Changing a nanobody against thioredoxin

The target is thioredoxin from Candidatus Berkelbacteria, possibly a single domain of that protein: MKENVTLLDFWAAWCGPCKIMHPVIEELEHEFAGKVRVVKVNVDEPTSQKMVEQYQVGAMPTYIVEKDGNVVVQYVGTQSKRTLVEALNKALD

The starting binder is a nanobody, numbered sequentially rather than by an antibody scheme: QVQLVESGGGVVQAGGSLRLSCAASGSGFRIETMAWYRQAPGNVRRLVAAIKAADGATNYEDSVRGRFTISRDNAENTVSLQMNSLKPEDTAIYYCNVKSFNYDLDADMVSWGQGTQVTVSS

The target's site includes loop residues Trp14, Cys15, Gly58 to Pro61, Gly77 and Thr78, with Pro17 and Ile20 in a helix and Val76 in a strand. The binder meets it mainly through its CDR3 loop, home to every position changed below except Glu32 in CDR1. All structures and outcomes are computed, and none has been confirmed by experiment. Each step is compared with the best design so far, initially the starting binder.

Q: What does F101I/L105T/M109T do?

A: Computed binding falls sharply. Originally, binder Phe101 rests on target Pro17, Leu105 grazes Val76 through Thr78, and Met109 lies against Ala59. The smaller, branched replacements may cover these surfaces poorly, but the variant has no reliable pose to check.

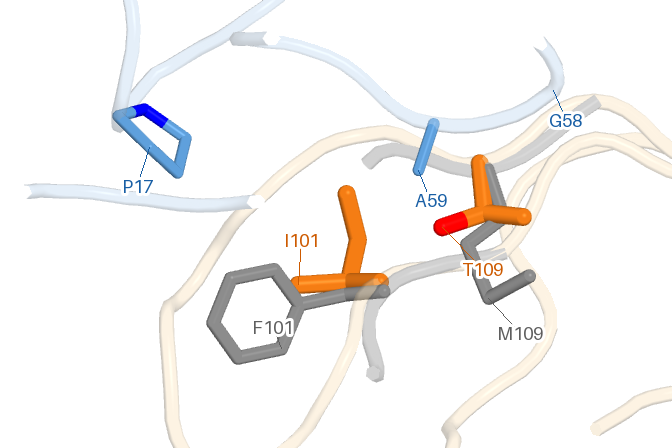
M109T and F101I, laid onto the earlier pose near target Pro17 and Ala59, with old side chains gray, new ones orange and target residues blue. The close-ups each come from a single predicted structure, whose polar contacts are dashed; the text follows the consensus of the predictions, so the two can differ.

Q: How does V110I fare?

A: It is less likely to bind, by the model. Binder Val110 touches target Trp14 and shares a backbone hydrogen bond with Gly58. Isoleucine adds just one carbon, yet its placement is uncertain, suggesting limited room here.

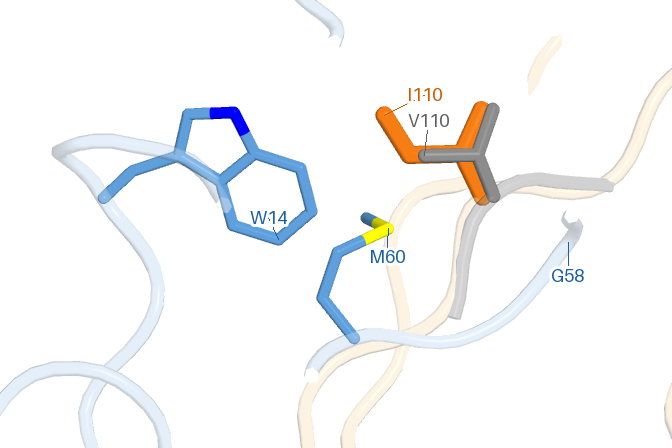
V110I overlaid on the earlier pose, with target Trp14, Gly58 and Met60.

Q: What follows from K99M/A107Y/D108W?

A: The calculation strongly disfavors it. Binder Lys99 leans on target Trp14, and Ala107 sits loosely among Pro17, Ala59, Met60, Val76 and Gly77. Binder Asp108 contacts Trp14 and Cys15, hydrogen bonds to Gly16's backbone and pairs its own backbone with Met60's. The new rings may crowd this region, though no dependable structure emerges.

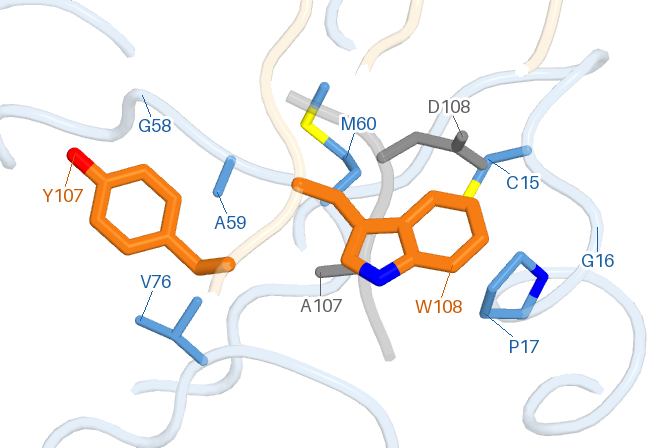
D108W and A107Y near target Cys15, Pro17, Met60 and Val76.

Q: What about K99F/D108S/M109L?

A: Computed binding goes far down. The changes alter the binder's contacts with target Trp14, Cys15 and Ala59 together, and the model cannot settle on a pose. Serine may fill position 108 too sparsely, but its share of the loss is unknown.

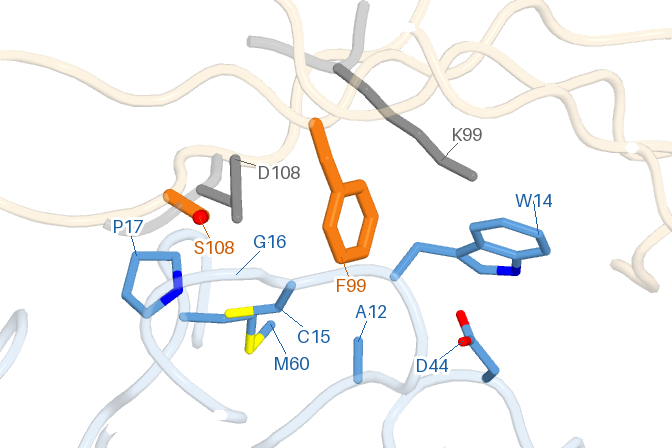
D108S and K99F beside target Trp14, Cys15 and Met60.

Q: Where does K99T/L105D/D108W lead?

A: This variant is much less likely to bind, by the model, and is not placed with confidence. Threonine shortens the binder's reach toward target Trp14, aspartate brings charge near Val76, and tryptophan adds bulk by Cys15. Any of these could contribute.

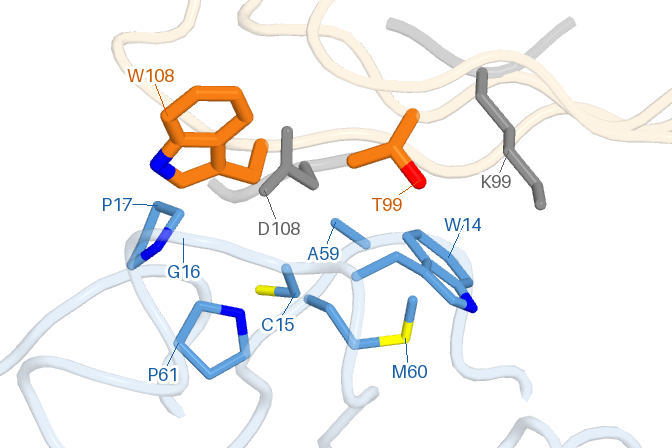
D108W and K99T with target Trp14, Cys15 and Pro17.

Q: What is the effect of E32K/D106G/V110N?

A: Computed binding stays about level, and the changes are not kept. Binder Glu32 only brushes target Trp14, whereas Lys32 hydrogen bonds to its backbone. Binder Asp106 touches and hydrogen bonds to Thr78, while Gly106 merely skims that area. Asn110 preserves valine's Trp14 contact and Gly58 backbone bond. The gain at 32 may offset the loss at 106.

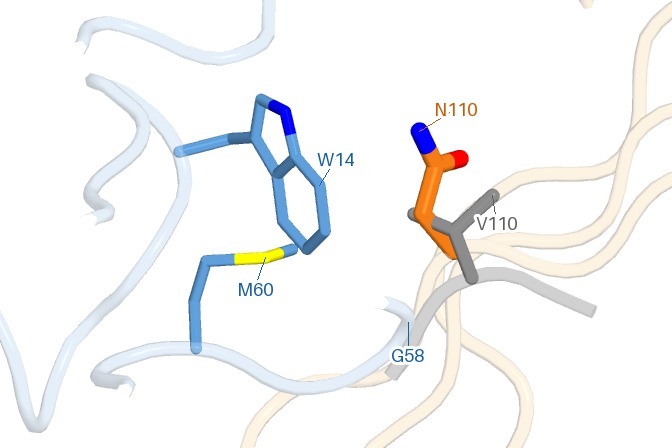
V110N beside target Trp14, Gly58 and Met60.

Q: How is F101Y/L105F/V110L judged?

A: It is heavily disfavored by the calculation. All these binder side chains grow, facing target Pro17, Val76 and Trp14 respectively. Their chemistry changes little, so shape may be the difficulty, but the pose is too uncertain to tell.

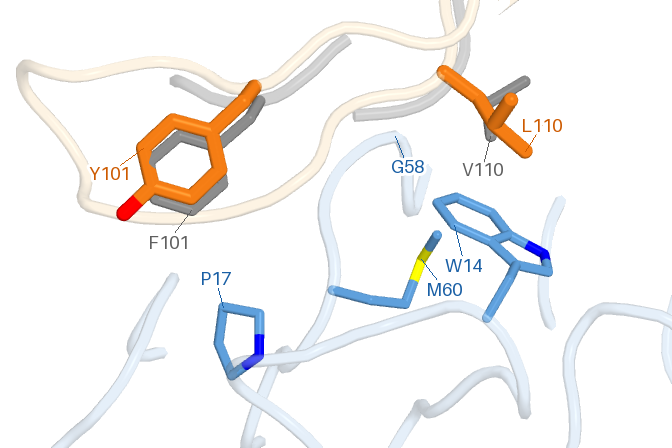
V110L and F101Y superimposed on the earlier pose, near target Trp14 and Pro17.

Q: What happens with F101R/L105A/D106A?

A: Computed binding drops steeply, leaving no trustworthy pose. The binder trades the ring on target Pro17 for a charged chain, and alanine cannot reproduce Asp106's side-chain interactions with Thr78. Both are plausible costs.

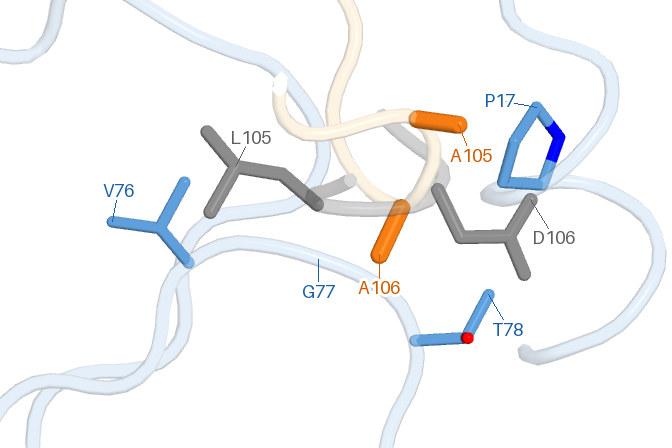
D106A and L105A by target Val76, Gly77 and Thr78.

Q: What does D108W do alone?

A: The model rates it far less likely to bind. With no other change present, tryptophan at binder position 108 is enough to unsettle the pose. Its double ring is probably too large for aspartate's place between target Trp14, Cys15 and Met60.

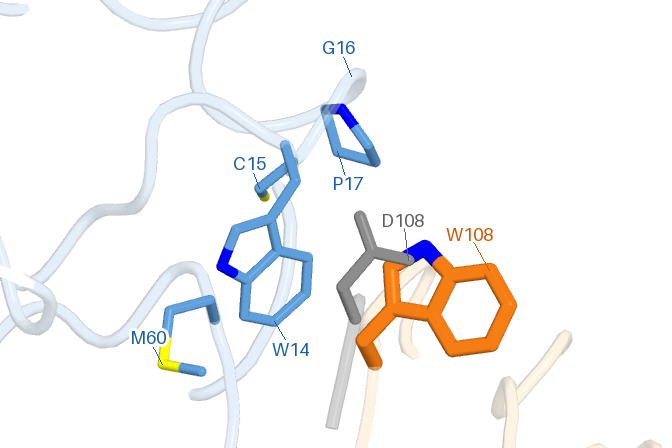
D108W among target Trp14, Cys15, Pro17 and Met60.

Q: And D106G alone?

A: Computed binding goes down substantially, and the binder has no clear placement. Glycine removes the side chain that meets target Thr78 and may loosen the loop. Since it is tolerated alongside E32K/V110N, one or both of those changes apparently compensate.

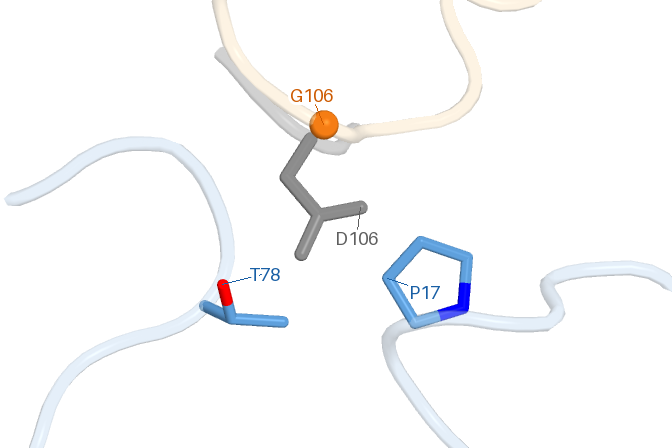
D106G laid onto the earlier pose, with target Pro17 and Thr78.

Q: How does A107M/D108Y/V110W turn out?

A: The calculation disfavors it by a wide margin. Bulk is added around the binder's backbone bonds to target Met60 and Gly58. Crowding could hold the chains apart, although no credible pose shows this.

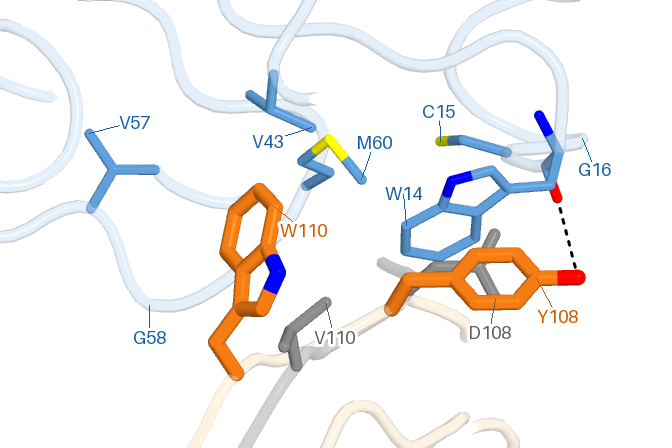
D108Y and V110W near target Trp14, Cys15, Gly58 and Met60.

Q: What comes of E32R/K99R/A107F?

A: It is less likely to bind, by the model. The binder gains arginines near target Trp14 and a ring where Ala107 lightly meets Ala59 and Val76. Arginine can stack against tryptophan, but the unresolved pose leaves the result unexplained.

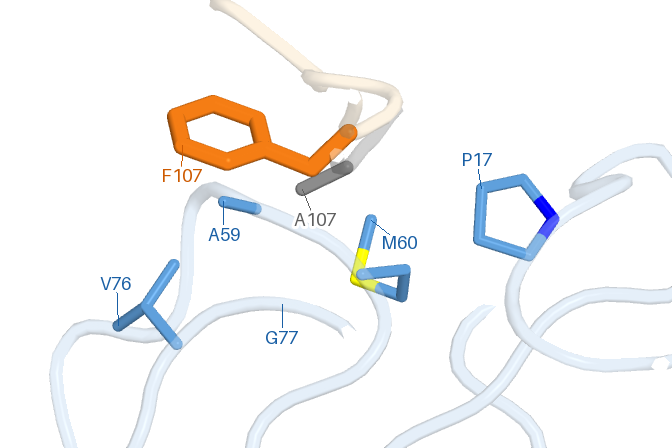
A107F with target Pro17, Ala59, Met60 and Val76.

Q: What does F101W/L105N/D106L bring?

A: Computed binding declines greatly. The binder's ring at target Pro17 grows, position 105 turns polar, and Leu106 has no side-chain group to hydrogen bond with Thr78. Lacking a firm structure, these effects cannot be separated.

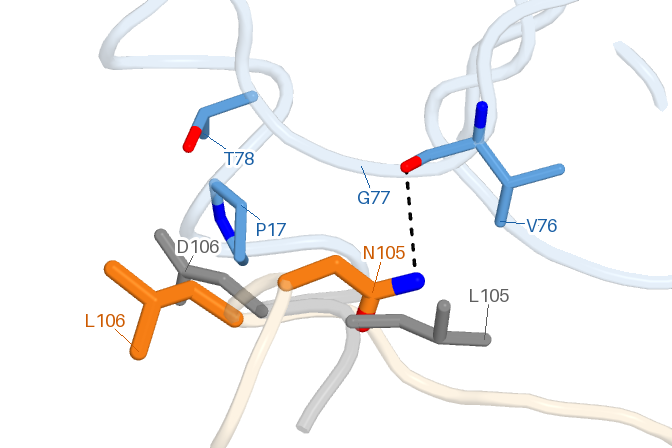
D106L and L105N beside target Val76, Gly77 and Thr78.

Q: How does the model treat L105E/D106L/D108E?

A: It finds binding much less likely and offers no convincing pose. Binder Glu108 keeps aspartate's charge but may overreach the target's Gly16 backbone. The swaps of charge and hydrocarbon near Thr78 could matter just as much.

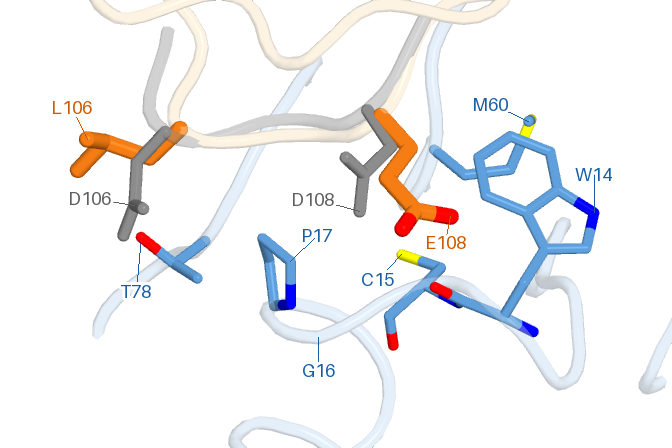
D108E and D106L overlaid on the earlier pose, near target Cys15, Gly16 and Thr78.

Q: What is the result of M109I?

A: It is strongly disfavored by the calculation. Binder Met109 lies on target Ala59, and the isoleucine variant cannot be positioned reliably. Both residues are hydrophobic, so isoleucine's shorter reach or its branch next to the backbone may be responsible.

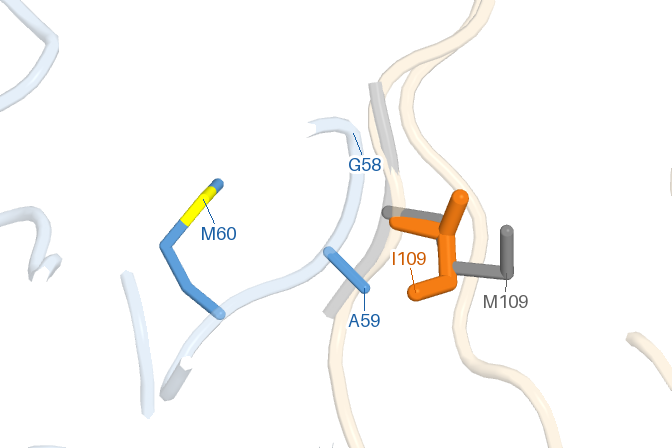
M109I on the earlier pose, with target Gly58, Ala59 and Met60.

Q: What about F101L/D106E/V110I?

A: Computed binding goes a long way down, and the pose is doubtful. V110I is already disfavored alone. The larger loss here suggests a further cost from removing the binder's ring at target Pro17, lengthening its acid at Thr78, or both.

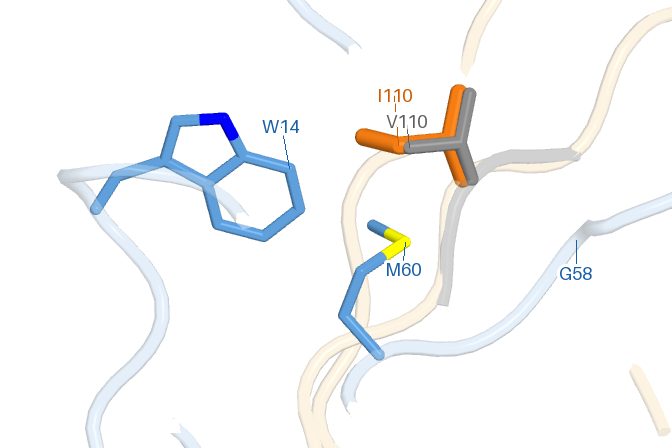
V110I superimposed on the earlier pose beside target Trp14 and Gly58.

Q: What does D106R do?

A: It is more likely to bind, by the model, and becomes the best design so far. Binder Arg106 still hydrogen bonds to target Thr78 and now also pairs with it backbone to backbone. Binder Asp108 gains contact with Pro17. The loop seems to seat better, and the contacts show no salt bridge to credit to the reversed charge.

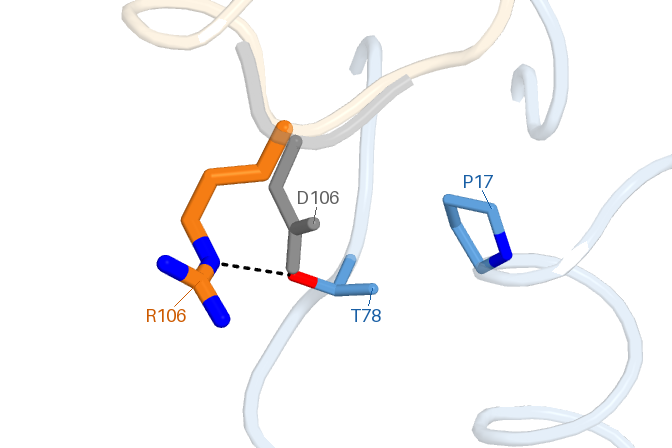
D106R with target Pro17 and Thr78.

Q: With Arg106 carried forward, what does A107V do?

A: Computed binding falls markedly, with no secure pose, so Ala107 stays. Its light contacts with target Pro17, Ala59, Met60, Val76 and Gly77 might suggest space to fill. The result instead implies a spot too tight for valine.

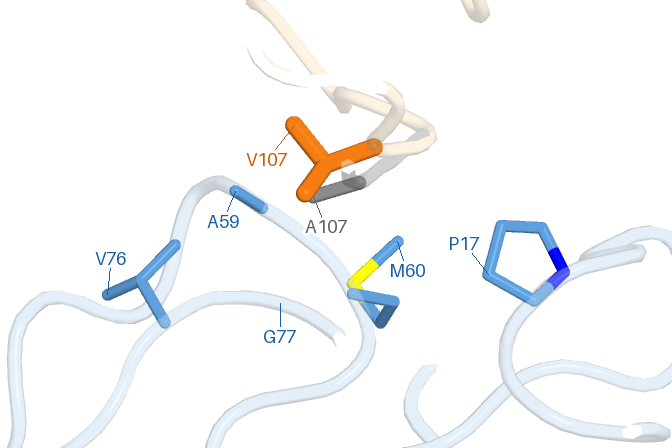
A107V among target Pro17, Ala59, Met60 and Val76.

Q: How does R106M/D108V/M109F fare?

A: The calculation strongly favors it, and the changes are kept. Binder Met106 retains the backbone bond to target Thr78 and rests against that residue, giving up arginine's other hydrogen bond. Val108 loses the bond to Gly16 but keeps the Trp14, Cys15 and Pro17 contacts and the Met60 backbone bond. Phe109 covers Val76 as well as Ala59, while binder Leu105 leaves Val76 and gains a backbone bond to Thr78.

Burying valine instead of a charge probably suits this nonpolar patch, and the ring extends the hydrophobic contact. No change is tested separately, so the credit belongs to the set.

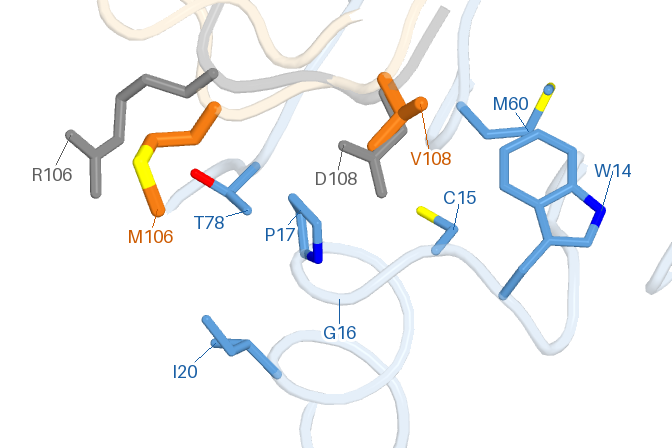
D108V and R106M with target Trp14, Cys15, Pro17, Met60 and Thr78.

The best design overall carries D106M/D108V/M109F relative to the start, with far better computed binding and a confidently modelled interface: QVQLVESGGGVVQAGGSLRLSCAASGSGFRIETMAWYRQAPGNVRRLVAAIKAADGATNYEDSVRGRFTISRDNAENTVSLQMNSLKPEDTAIYYCNVKSFNYDLMAVFVSWGQGTQVTVSS

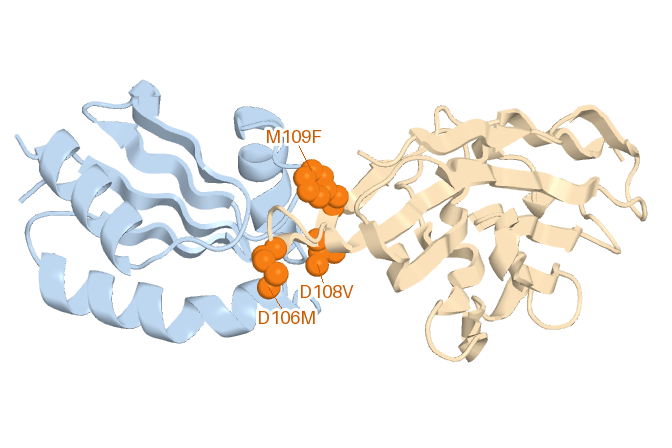
The whole final complex, target pale blue and binder pale orange, with side chains that differ from the start as orange spheres.

For this target, the predictions favor a CDR3 held by backbone hydrogen bonds, from binder positions 105 and 106 to target Thr78, 108 to Met60, and 110 to Gly58. Around these they favor closely fitted, mostly nonpolar side chains. Position 106 takes a long one, arginine or, in the best combination, methionine. That combination also puts compact valine at 108 against Trp14, Cys15 and Pro17, and phenylalanine at 109 across Ala59 and Val76.

The predictions favor keeping alanine at 107 and a residue of about valine's size at 110. Binder Lys99 on target Trp14, Phe101 on Pro17 and Leu105 also remain, though their replacements are tested only in groups. The clearest things to avoid are the changes disfavored on their own: glycine at 106, valine at 107, tryptophan at 108, and isoleucine at 109 or 110.